Scientist: The target is the SnoaL-like domain-containing protein from Flavobacteriales, with this sequence: MSISCVNDSSPQVIGSSYNQDGEKSDVVAGPDNIVGVWETYIDAHNSRDVDGIRALNADVFSAYGSAAEVVEGSDAHIEFLTQWFEANNPRWKINWAISNTGESLNGTISDYVTAGHEVTLNVDGEDITLYQVIDAMIADGKVVTFNVFQQERGQPSSE
The binder is an 86-residue minibinder that starts as: MKVDFAMPFSPGAKEVIVVVEDGERKISVSVYMPFFDEEPTQEEIEEANKLYRELKEELKEFIEENGENITEEELREKMKEVLGLD

The predicted pose of the binder on its target:
């Protein structure tokens, strides 16, 4: 019998979320495996594997960029990415990633990966570096939606 | 019929993309629209959001009215009309 208390155990509370009525609920540590989904997704972008990106997008997919950009649907997503890869040669490095489970504004419990990235872009022949935090909803091993927060910053002083 | 949208979010990718799929064919149309050249103001963001909602509503109605026979040229012209472009 595979009925086990492991699935009934309370994951560690790591934060709070507030629904549209301002009601507070716990955010708990999420599944470890969805960080791997996000890593694979970023690897597909870096290798320009558009078939891999499409396969990892959920059937109903959306993305929201830092300057009011909107993508709804994988076909439009791949068309945009194809143009952007050619225009700016974007490349991502994941600096950190965490998974969490919490209640969305509409009350649905969902799994998320929140990750920090360095992004290198070629703009008019010159590489620039930006920092992105991306909050991605993952379901059934697929990326359902993500929000991008971006800023300019200097190089980290790491070794 | 499925309709996908992408509105620009990088310096080098300033095209509004609409993809329409009606079972057997897929039409992809891009229209140049430089929403932002620099960091957008709150007013510019609100205006972009309004255009996005208008584009979605107007294109869905247009596609429902014209059905399976929409051409790339017709879709492009409708997109330009909604976006306020020549």
């Amino acid at each position: 019998m595979s009925i086990s208390c492991v699935n009934d155990s309370s994951p560690q509370v790591i934060g709070s979320s507030y629904n549209q009525d301002g009601e507070k609920s716990d955010v708990v540590a999420g599944p470890d495996n969805i960080v791997g989904v996000w890593e694979t997704y970023i690897d597909a972008h870096n290798s320009r594997d558009v078939d891999g990106i499409r396969a990892l997008n959920a059937d109903v997919f959306s993305a929201y960029g830092s300057a009011a950009e909107v993508v709804e649907g994988s076909d439009a997503h791949i068309e945009f990415l194809t143009q952007w890869f050619e225009a700016n040669n974007p490349r991502w490095k994941i600096n950190w990633a965490i998974s969490n489970t919490g209640e969305s504004l509409n009350g649905t419990i969902s799994d998320y990966v929140t990750a920090g990235h360095e992004v290198t872009l070629n703009v008019d022949g010159e590489d620039i570096t930006l920092y992105q935090v991306i909050d991605a909803m993952i379901a059934d091993g697929k990326v359902v939606t993500f929000n991008v927060f971006q800023q300019e910053r200097g190089q980290p002083s790491s070794e | 019929m499925k309709v996908d949208f992408a509105m620009p979010f990088s310096p080098g990718a300033k095209e509004v993309i609409v993809v329409v799929e009606d079972g057997e064919r897929k039409i992809s149309v891009s229209v140049y629209m430089p929403f932002f050249d620099e960091e957008p103001t709150q007013e510019e963001i609100e205006e972009a959001n309004k255009l996005y909602r208008e584009l979605k509503e107007e294109l869905k109605e247009f596609i429902e009215e014209n059905g399976e026979n929409i051409t790339e040229e017709e879709l492009r012209e409708k997109m330009k009309e909604v976006l306020g472009l020549d």
The structures are computed, not measured, and so is every effect on binding, which is judged from how a structure prediction model scored the interface. I'd be much obliged if you could tell me whether p.Asp4Tyr, in the binder's first strand, improves the affinity for the target.

Colleague: No, the predicted affinity drops, and by a lot. In the baseline, Asp4 lies against the target's Glu72, Gly73 and Ala76, and its side chain hydrogen-bonds to the backbone of Asp75 and Ala76. It does this despite sitting near the like charge of Asp75. With Tyr4 the model finds no reliable placement for the binder, so there are no new contacts to read. My inference is that a bulky, uncharged ring can't stand in for a compact acid here. The starting design stays the baseline.

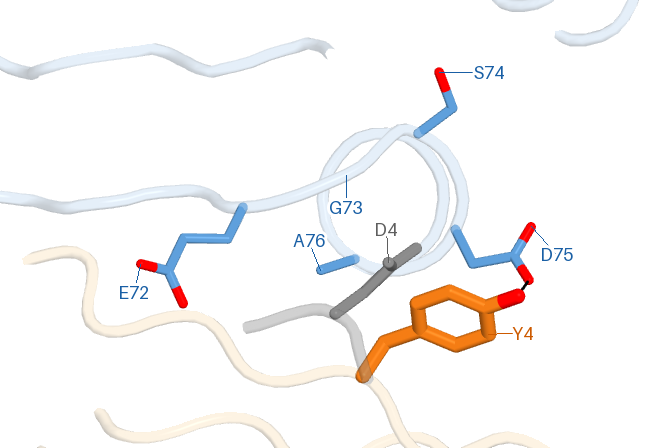
Close-up of p.Asp4Tyr, with the old side chain in gray, the new one in orange and target residues Glu72, Gly73, Ser74, Asp75 and Ala76 in blue. Dashes in these pictures mark polar contacts in a single prediction; the text goes by what most predictions agree on, which may be fewer bonds.

Scientist: Is it correct to say that the p.Val19Tyr mutant, changed in the second strand, outperforms the baseline in binding the target?

Colleague: Incorrect; it is predicted to underperform, plainly though not drastically. Val19 touches the target's Asp75 and Ala76, while Tyr19 keeps only Asp75. The binder's Lys26 also loses its contact and salt bridge with that same Asp75. The larger ring may be crowding the lysine out, though that is an inference. The baseline keeps Val19.

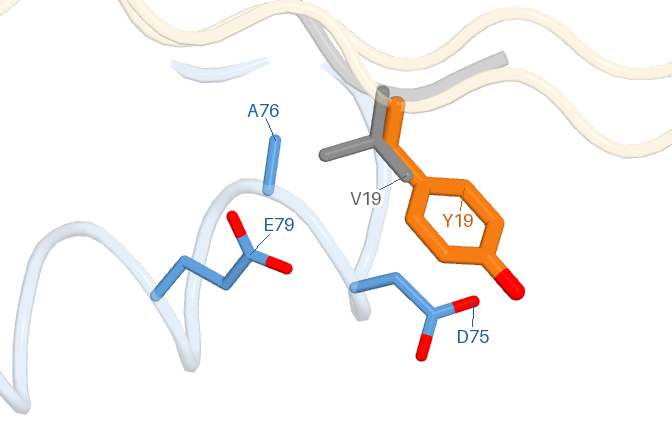
Close-up of p.Val19Tyr, with target residues Asp75, Ala76 and Glu79.

Scientist: Could you possibly give me your verdict on p.Met7Lys, in the first strand: a help, a hindrance, or neither for binding the target?

Colleague: A help, by the prediction, and a clear one. Met7 meets the target only through a backbone-to-backbone hydrogen bond with Val70. Lys7 keeps that bond, and its side chain adds a hydrogen bond to the backbone of the target's Ala68. Nearby, Asp4 gains a hydrogen bond to the backbone of Ser74, and Pro8 replaces Phe9 in touching Phe80. The likely reason is that lysine's charged amine can hydrogen-bond where methionine's side chain has little to offer. Lys7 joins the baseline.

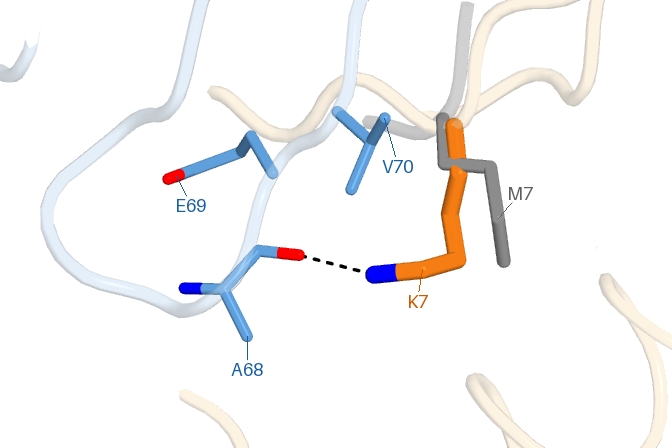
Close-up of p.Met7Lys, with target residues Ala68, Glu69 and Val70.

Scientist: In which direction does the triple mutant p.Asp4Val, p.Ser10Ile and p.Asn49Tyr push binding? The first two sit in strand one, the third in the first helix.

Colleague: Sharply downward, as modelled. Asp4 now hydrogen-bonds through its side chain to the backbone of the target's Ser74, Asp75 and Ala76. Ser10 hydrogen-bonds to the target's Trp84, and Asn49 only grazes Ala68. The mutant has no dependable pose, so its own contacts can't be described. Valine and isoleucine have no side-chain group that can hydrogen-bond, which may explain the loss, but the three substitutions can't be separated. None is kept.

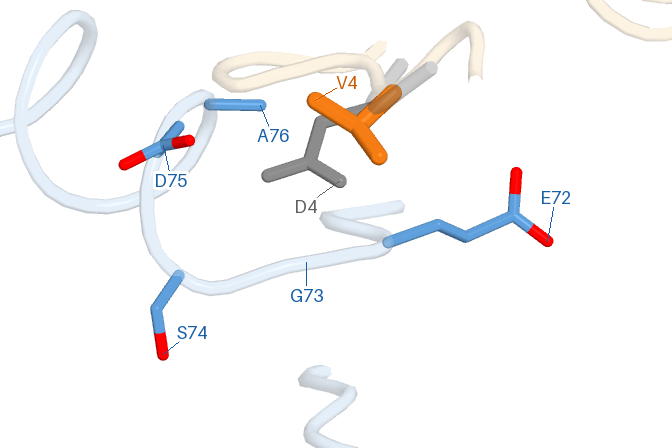
Close-up of p.Asp4Val, laid onto the earlier design's pose, with target residues Glu72, Gly73, Ser74, Asp75 and Ala76.

Scientist: quick q: does p.Lys56Arg, in the first helix, make the binder bind the target better?

Colleague: No, it is predicted to bind much worse. Lys56 forms a salt bridge with the target's Glu72. Arginine carries the same positive charge and could in principle do likewise, yet the model can't settle on a position for this mutant. The contacts don't explain why. Lys56 stays in the baseline.

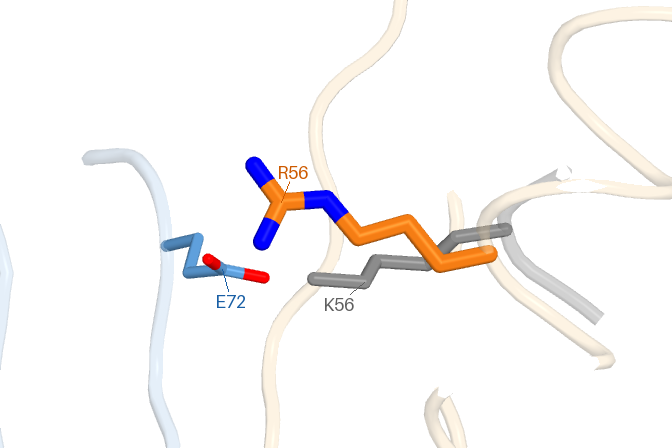
Close-up of p.Lys56Arg, laid onto the earlier design's pose, with target residue Glu72.

Scientist: How is the thermodynamic favourability of binding affected by p.Lys7Arg, p.Val19Ser and p.Glu21Met together? That is one substitution in strand one and two in strand two.

Colleague: It goes down steeply, by the model's estimate. In the baseline, Lys7 hydrogen-bonds to the backbone of the target's Ala68, Val19 touches Asp75 and Ala76, and Glu21 sits close to the like charge of Asp75. The mutant's pose is too uncertain to show what replaces them. Serine offers less nonpolar surface than valine, which could contribute, but the blame can't be divided among the three. The baseline is unchanged.

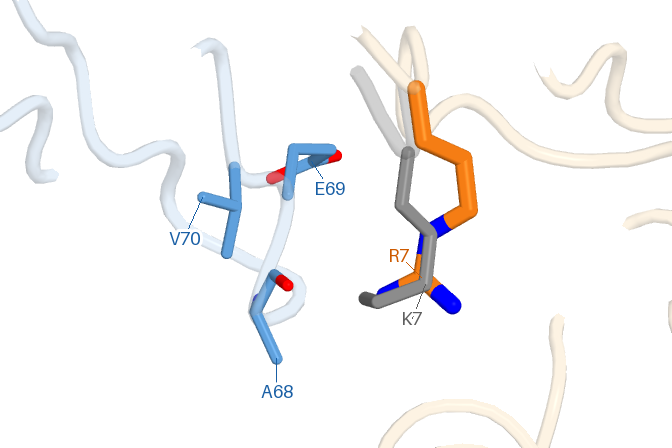
Close-up of p.Lys7Arg, laid onto the earlier design's pose, with target residues Ala68, Glu69 and Val70.

Scientist: I'd be much obliged if you could tell me whether p.Glu21Asn, made alone, improves the affinity for the target.

Colleague: No, the predicted affinity falls heavily. That is surprising on charge alone, because Glu21 sits near the target's Asp75 and asparagine would remove the repulsion. The model gives no trustworthy placement for Asn21, and the known contacts don't account for the drop. Glu21 remains.

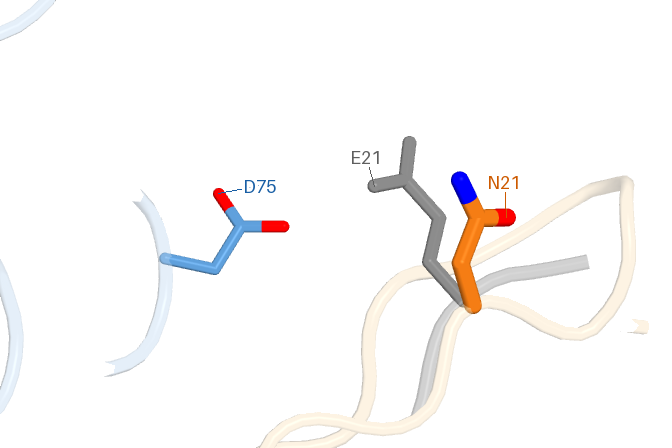
Close-up of p.Glu21Asn, laid onto the earlier design's pose, with target residue Asp75.

Scientist: Is it correct to say that the mutant with p.Pro8Ser in strand one, p.Lys14Leu in strand two and p.Lys56Arg in the first helix outperforms the baseline?

Colleague: Correct; it is predicted to outperform it clearly. Pro8 touches the target's Phe80, and Ser8 touches both Glu69 and Phe80. Position 14 has no steady target contact before or after. Arg56 keeps the salt bridge with Glu72 and also lies against it. Elsewhere, Glu15 gains a hydrogen bond to Gln83, while Ser10 loses Trp84. Arginine's larger charged group may reach more of Glu72, but p.Lys56Arg alone scored far worse, so the gain belongs to the combination. All three substitutions enter the baseline.

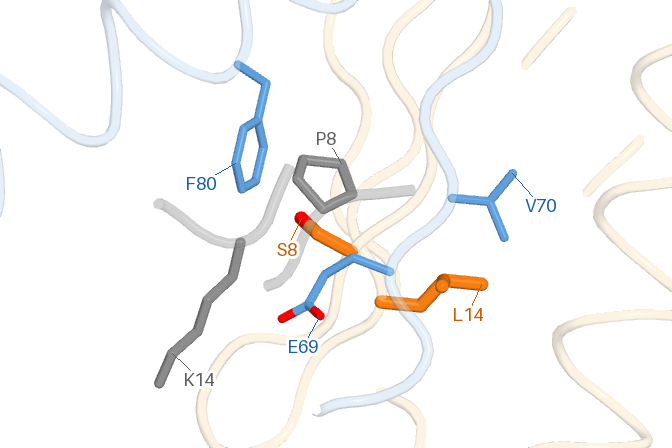
Close-up of p.Pro8Ser and p.Lys14Leu, with target residues Glu69, Val70 and Phe80.

Scientist: Could you possibly give me your verdict on p.Asp4Arg with p.Lys26Val, in strands one and three: a help, a hindrance, or neither?

Colleague: A serious hindrance, as predicted. Asp4 hydrogen-bonds through its side chain to the backbone of the target's Ser74, Asp75 and Ala76. Lys26 forms a salt bridge with Asp75, although it also sits near the like charge of Arg54. No firm pose emerges for the mutant. Valine has no charge to pair with Asp75, and arginine removes the acid at position 4; either could matter, and the pair doesn't say which. Asp4 and Lys26 stay.

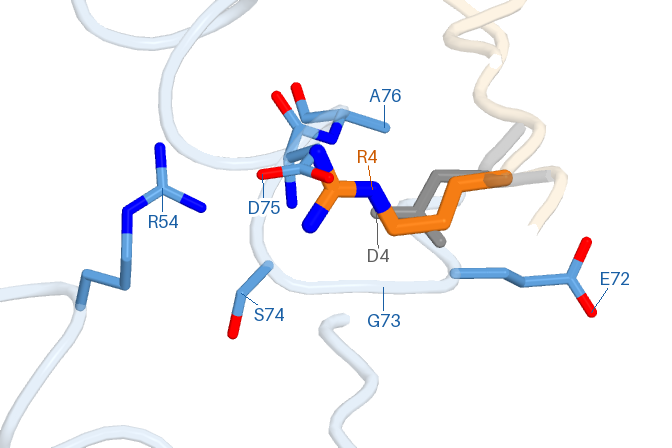
Close-up of p.Asp4Arg, laid onto the earlier design's pose, with target residues Arg54, Glu72, Gly73, Ser74, Asp75 and Ala76.

Scientist: In which direction do p.Ala6Ile and p.Phe9Pro, both in the first strand, push binding?

Colleague: Strongly downward, in the model's view. Ala6 touches the target's Val71, and Phe9 touches Ala68. With both replaced, the binder's placement becomes unreliable. Isoleucine is bulkier than alanine, and proline gives up phenylalanine's aromatic ring, so either might disturb this strand. The result can't be pinned on one of them. Neither is carried forward.

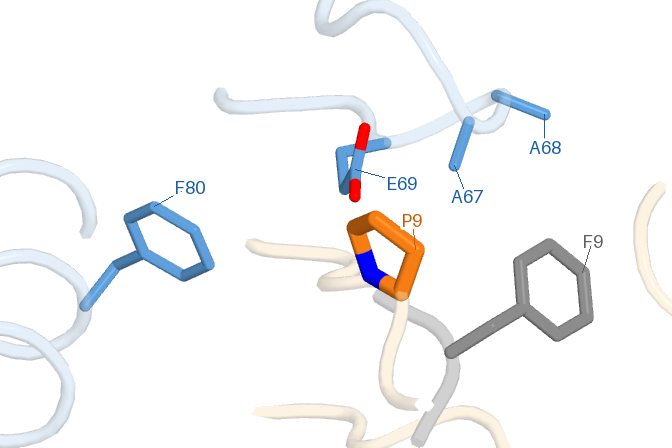
Close-up of p.Phe9Pro, laid onto the earlier design's pose, with target residues Ala67, Ala68, Glu69 and Phe80.

Scientist: quick q: does combining p.Glu15Pro in strand two with p.Ile45Leu and p.Arg56Lys in the first helix make the binder bind better?

Colleague: No, it is predicted to bind worse, by a plain margin. Glu15's hydrogen bond to the target's Gln83 is replaced by simple contact from Pro15. Residue 45 only brushes Ala68 either way. Lys56 keeps the salt bridge with Glu72 but loses the broader contact Arg56 has there. Leu14 picks up Phe80, Gln83 and Trp84, yet Ser8 loses Phe80, Phe9 loses Ala68 and Ser28 loses a hydrogen bond to Glu79. Proline's side chain can't hydrogen-bond, which may be part of the cost. The baseline holds.

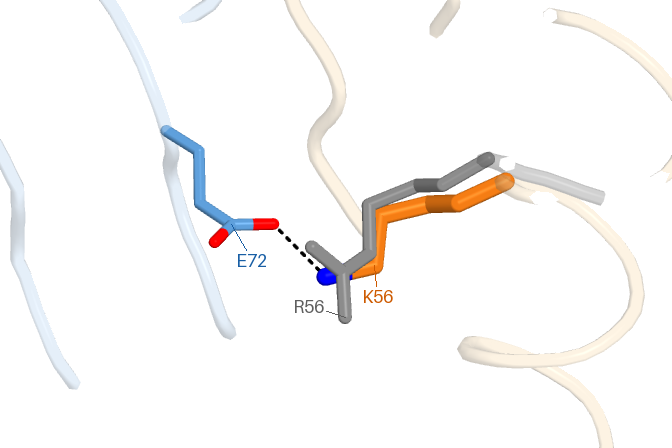
Close-up of p.Arg56Lys, with target residue Glu72.

Scientist: How is the thermodynamic favourability of binding affected by p.Asp4Leu as a single substitution?

Colleague: It is predicted to go down a great deal. Asp4 still touches the target's Gly73, Asp75 and Ala76, with side-chain hydrogen bonds to the backbone of Ser74, Asp75 and Ala76. Leucine's nonpolar side chain can't make those bonds, which is the probable reason, and the model no longer places the binder with any confidence. Since nothing else changes, the loss traces to this position. Asp4 stays.

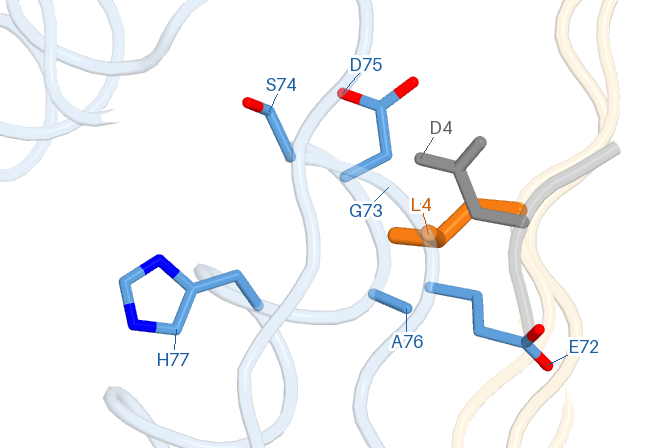
Close-up of p.Asp4Leu, laid onto the earlier design's pose, with target residues Glu72, Gly73, Ser74, Asp75, Ala76 and His77.

Scientist: I'd be much obliged if you could tell me whether p.Ile17Val in strand two, paired with p.Tyr52Trp in the first helix, improves the affinity.

Colleague: No, the predicted affinity drops severely. Ile17 rests against the target's Glu79 and Phe80. Tyr52 touches Val70 and hydrogen-bonds to Glu72. The mutant's contacts can't be read, for want of a settled pose. Valine is smaller than isoleucine, and tryptophan is bulkier than tyrosine and lacks its hydroxyl, so either may contribute. Both original residues remain.

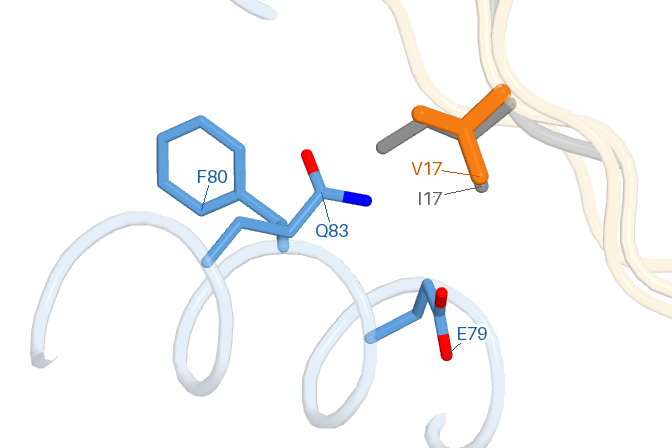
Close-up of p.Ile17Val, with target residues Glu79, Phe80 and Gln83.

Scientist: Is it correct to say that the mutant joining p.Glu21Asn to p.Ile70Leu, a loop substitution, outperforms the baseline?

Colleague: Correct; the prediction puts it clearly ahead. Glu21 sits beside the like charge of the target's Asp75, whereas Asn21 hydrogen-bonds to it. Residue 70 has no steady target contact before or after. Swapping repulsion for a hydrogen bond is a sensible explanation, but p.Glu21Asn alone fell far behind on an earlier baseline. The contacts don't show whether the partner or the changed background makes the difference. Both substitutions are adopted.

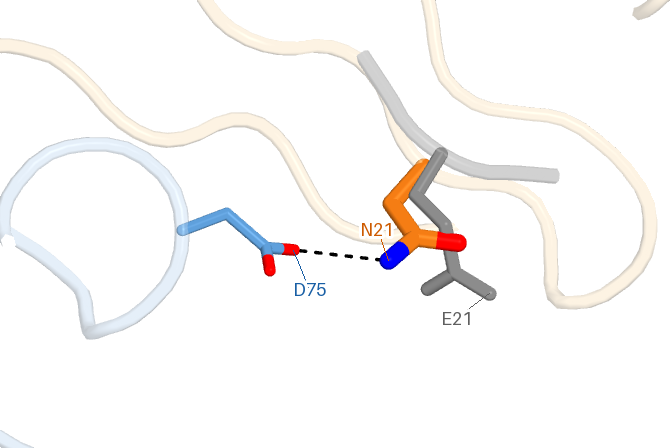
Close-up of p.Glu21Asn, with target residue Asp75.

Scientist: Could you possibly give me your verdict on p.Asp4Glu, p.Ala6Ser and p.Ile17Ser together: a help, a hindrance, or neither?

Colleague: A large hindrance, by the prediction. Asp4 holds its side-chain hydrogen bonds to the backbone of the target's Ser74, Asp75 and Ala76, Ala6 touches Val71, and Ile17 covers Glu79 and Phe80. The mutant has no clear pose. Glutamate keeps the negative charge but is longer, and serine at 17 gives up nonpolar surface; the trio leaves their shares unresolved. The baseline stands.

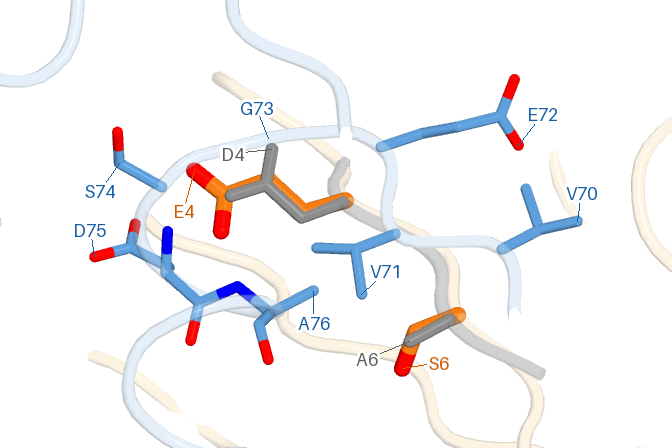
Close-up of p.Asp4Glu and p.Ala6Ser, laid onto the earlier design's pose, with target residues Val70, Val71, Glu72, Gly73, Ser74, Asp75 and Ala76.

Scientist: In which direction does p.Asp4Arg combined with p.Ile17His push binding?

Colleague: Far downward, as computed. The same Asp4 hydrogen bonds and the same Ile17 contacts with the target's Glu79 and Phe80 are at stake, and again the model can't place the mutant convincingly. Arginine reverses the charge at 4, and histidine is more polar than isoleucine at 17. Either change could hurt, and they aren't separated. Neither is retained.

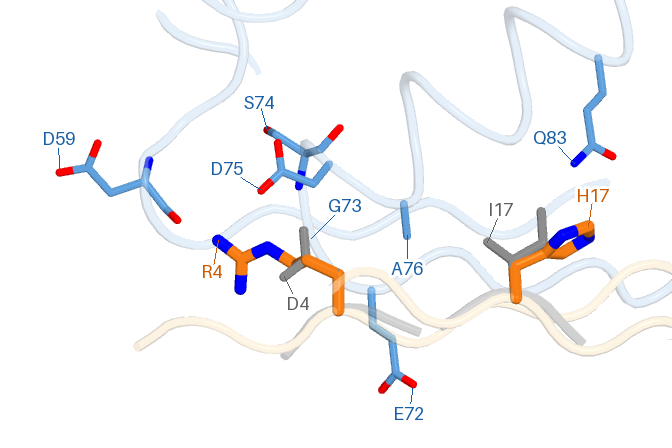
Close-up of p.Asp4Arg and p.Ile17His, laid onto the earlier design's pose, with target residues Asp59, Glu72, Gly73, Ser74, Asp75, Ala76 and Gln83.

Scientist: quick q: does p.Ala6Asn, by itself, make the binder bind the target better?

Colleague: No, it is predicted to bind far worse. Ala6 makes a small nonpolar contact with the target's Val71. Asparagine is larger and polar, which probably suits that spot poorly, and the binder's pose is lost. Ala6 stays.

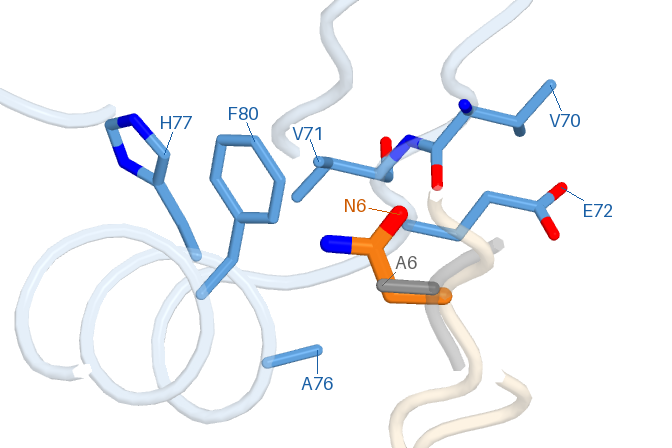
Close-up of p.Ala6Asn, laid onto the earlier design's pose, with target residues Val70, Val71, Glu72, Ala76, His77 and Phe80.

Scientist: Which design is the overall best, then?

Colleague: The one carrying p.Met7Lys, p.Pro8Ser, p.Lys14Leu, p.Glu21Asn, p.Lys56Arg and p.Ile70Leu. It is predicted to bind far better than the starting design, with a confident pose. Its sequence is: MKVDFAKSFSPGALEVIVVVNDGERKISVSVYMPFFDEEPTQEEIEEANKLYRELREELKEFIEENGENLTEEELREKMKEVLGLD

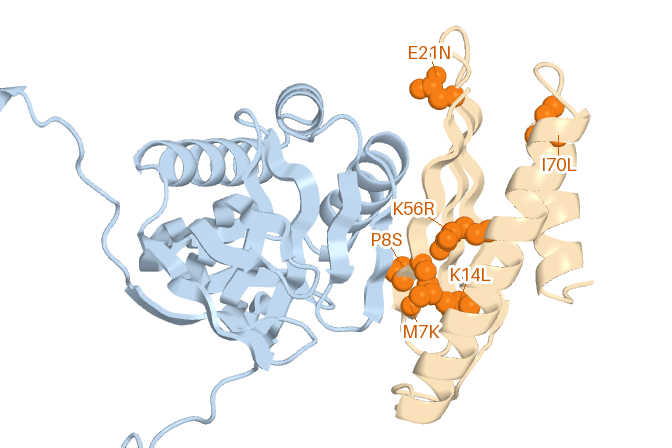
The whole final complex, with the target in pale blue, the binder in pale orange and the side chains that differ from the start as orange spheres.

Scientist: So what does this target want from a binder?

Colleague: The predictions favor a first strand that pairs with the target's strand around Val70 and Glu72, through the backbones of Lys7 and Phe5. Position 4 wants aspartate: tyrosine and leucine each fail alone, and valine, arginine and glutamate fail in company. Position 6 wants something small and nonpolar. Asparagine fails alone there, while isoleucine and serine were tried only in failed combinations. Position 7 favors lysine, whose side chain reaches the backbone of Ala68.

On the second strand, keep a nonpolar residue at 17 to cover Glu79 and Phe80, and valine rather than tyrosine at 19. Near the target's acidic Asp75, Lys26 offers a matching charge, and Asn21 a hydrogen bond in the final background. On the helix, keep Tyr52 and a positive charge at 56 to meet Glu72; whether arginine beats lysine there depends on the background.

Avoid bulky or nonpolar replacements at 4, and polar ones at 6. Be wary of judging a substitution from one background, since p.Glu21Asn and p.Lys56Arg each fail alone yet appear in combinations that are predicted to help.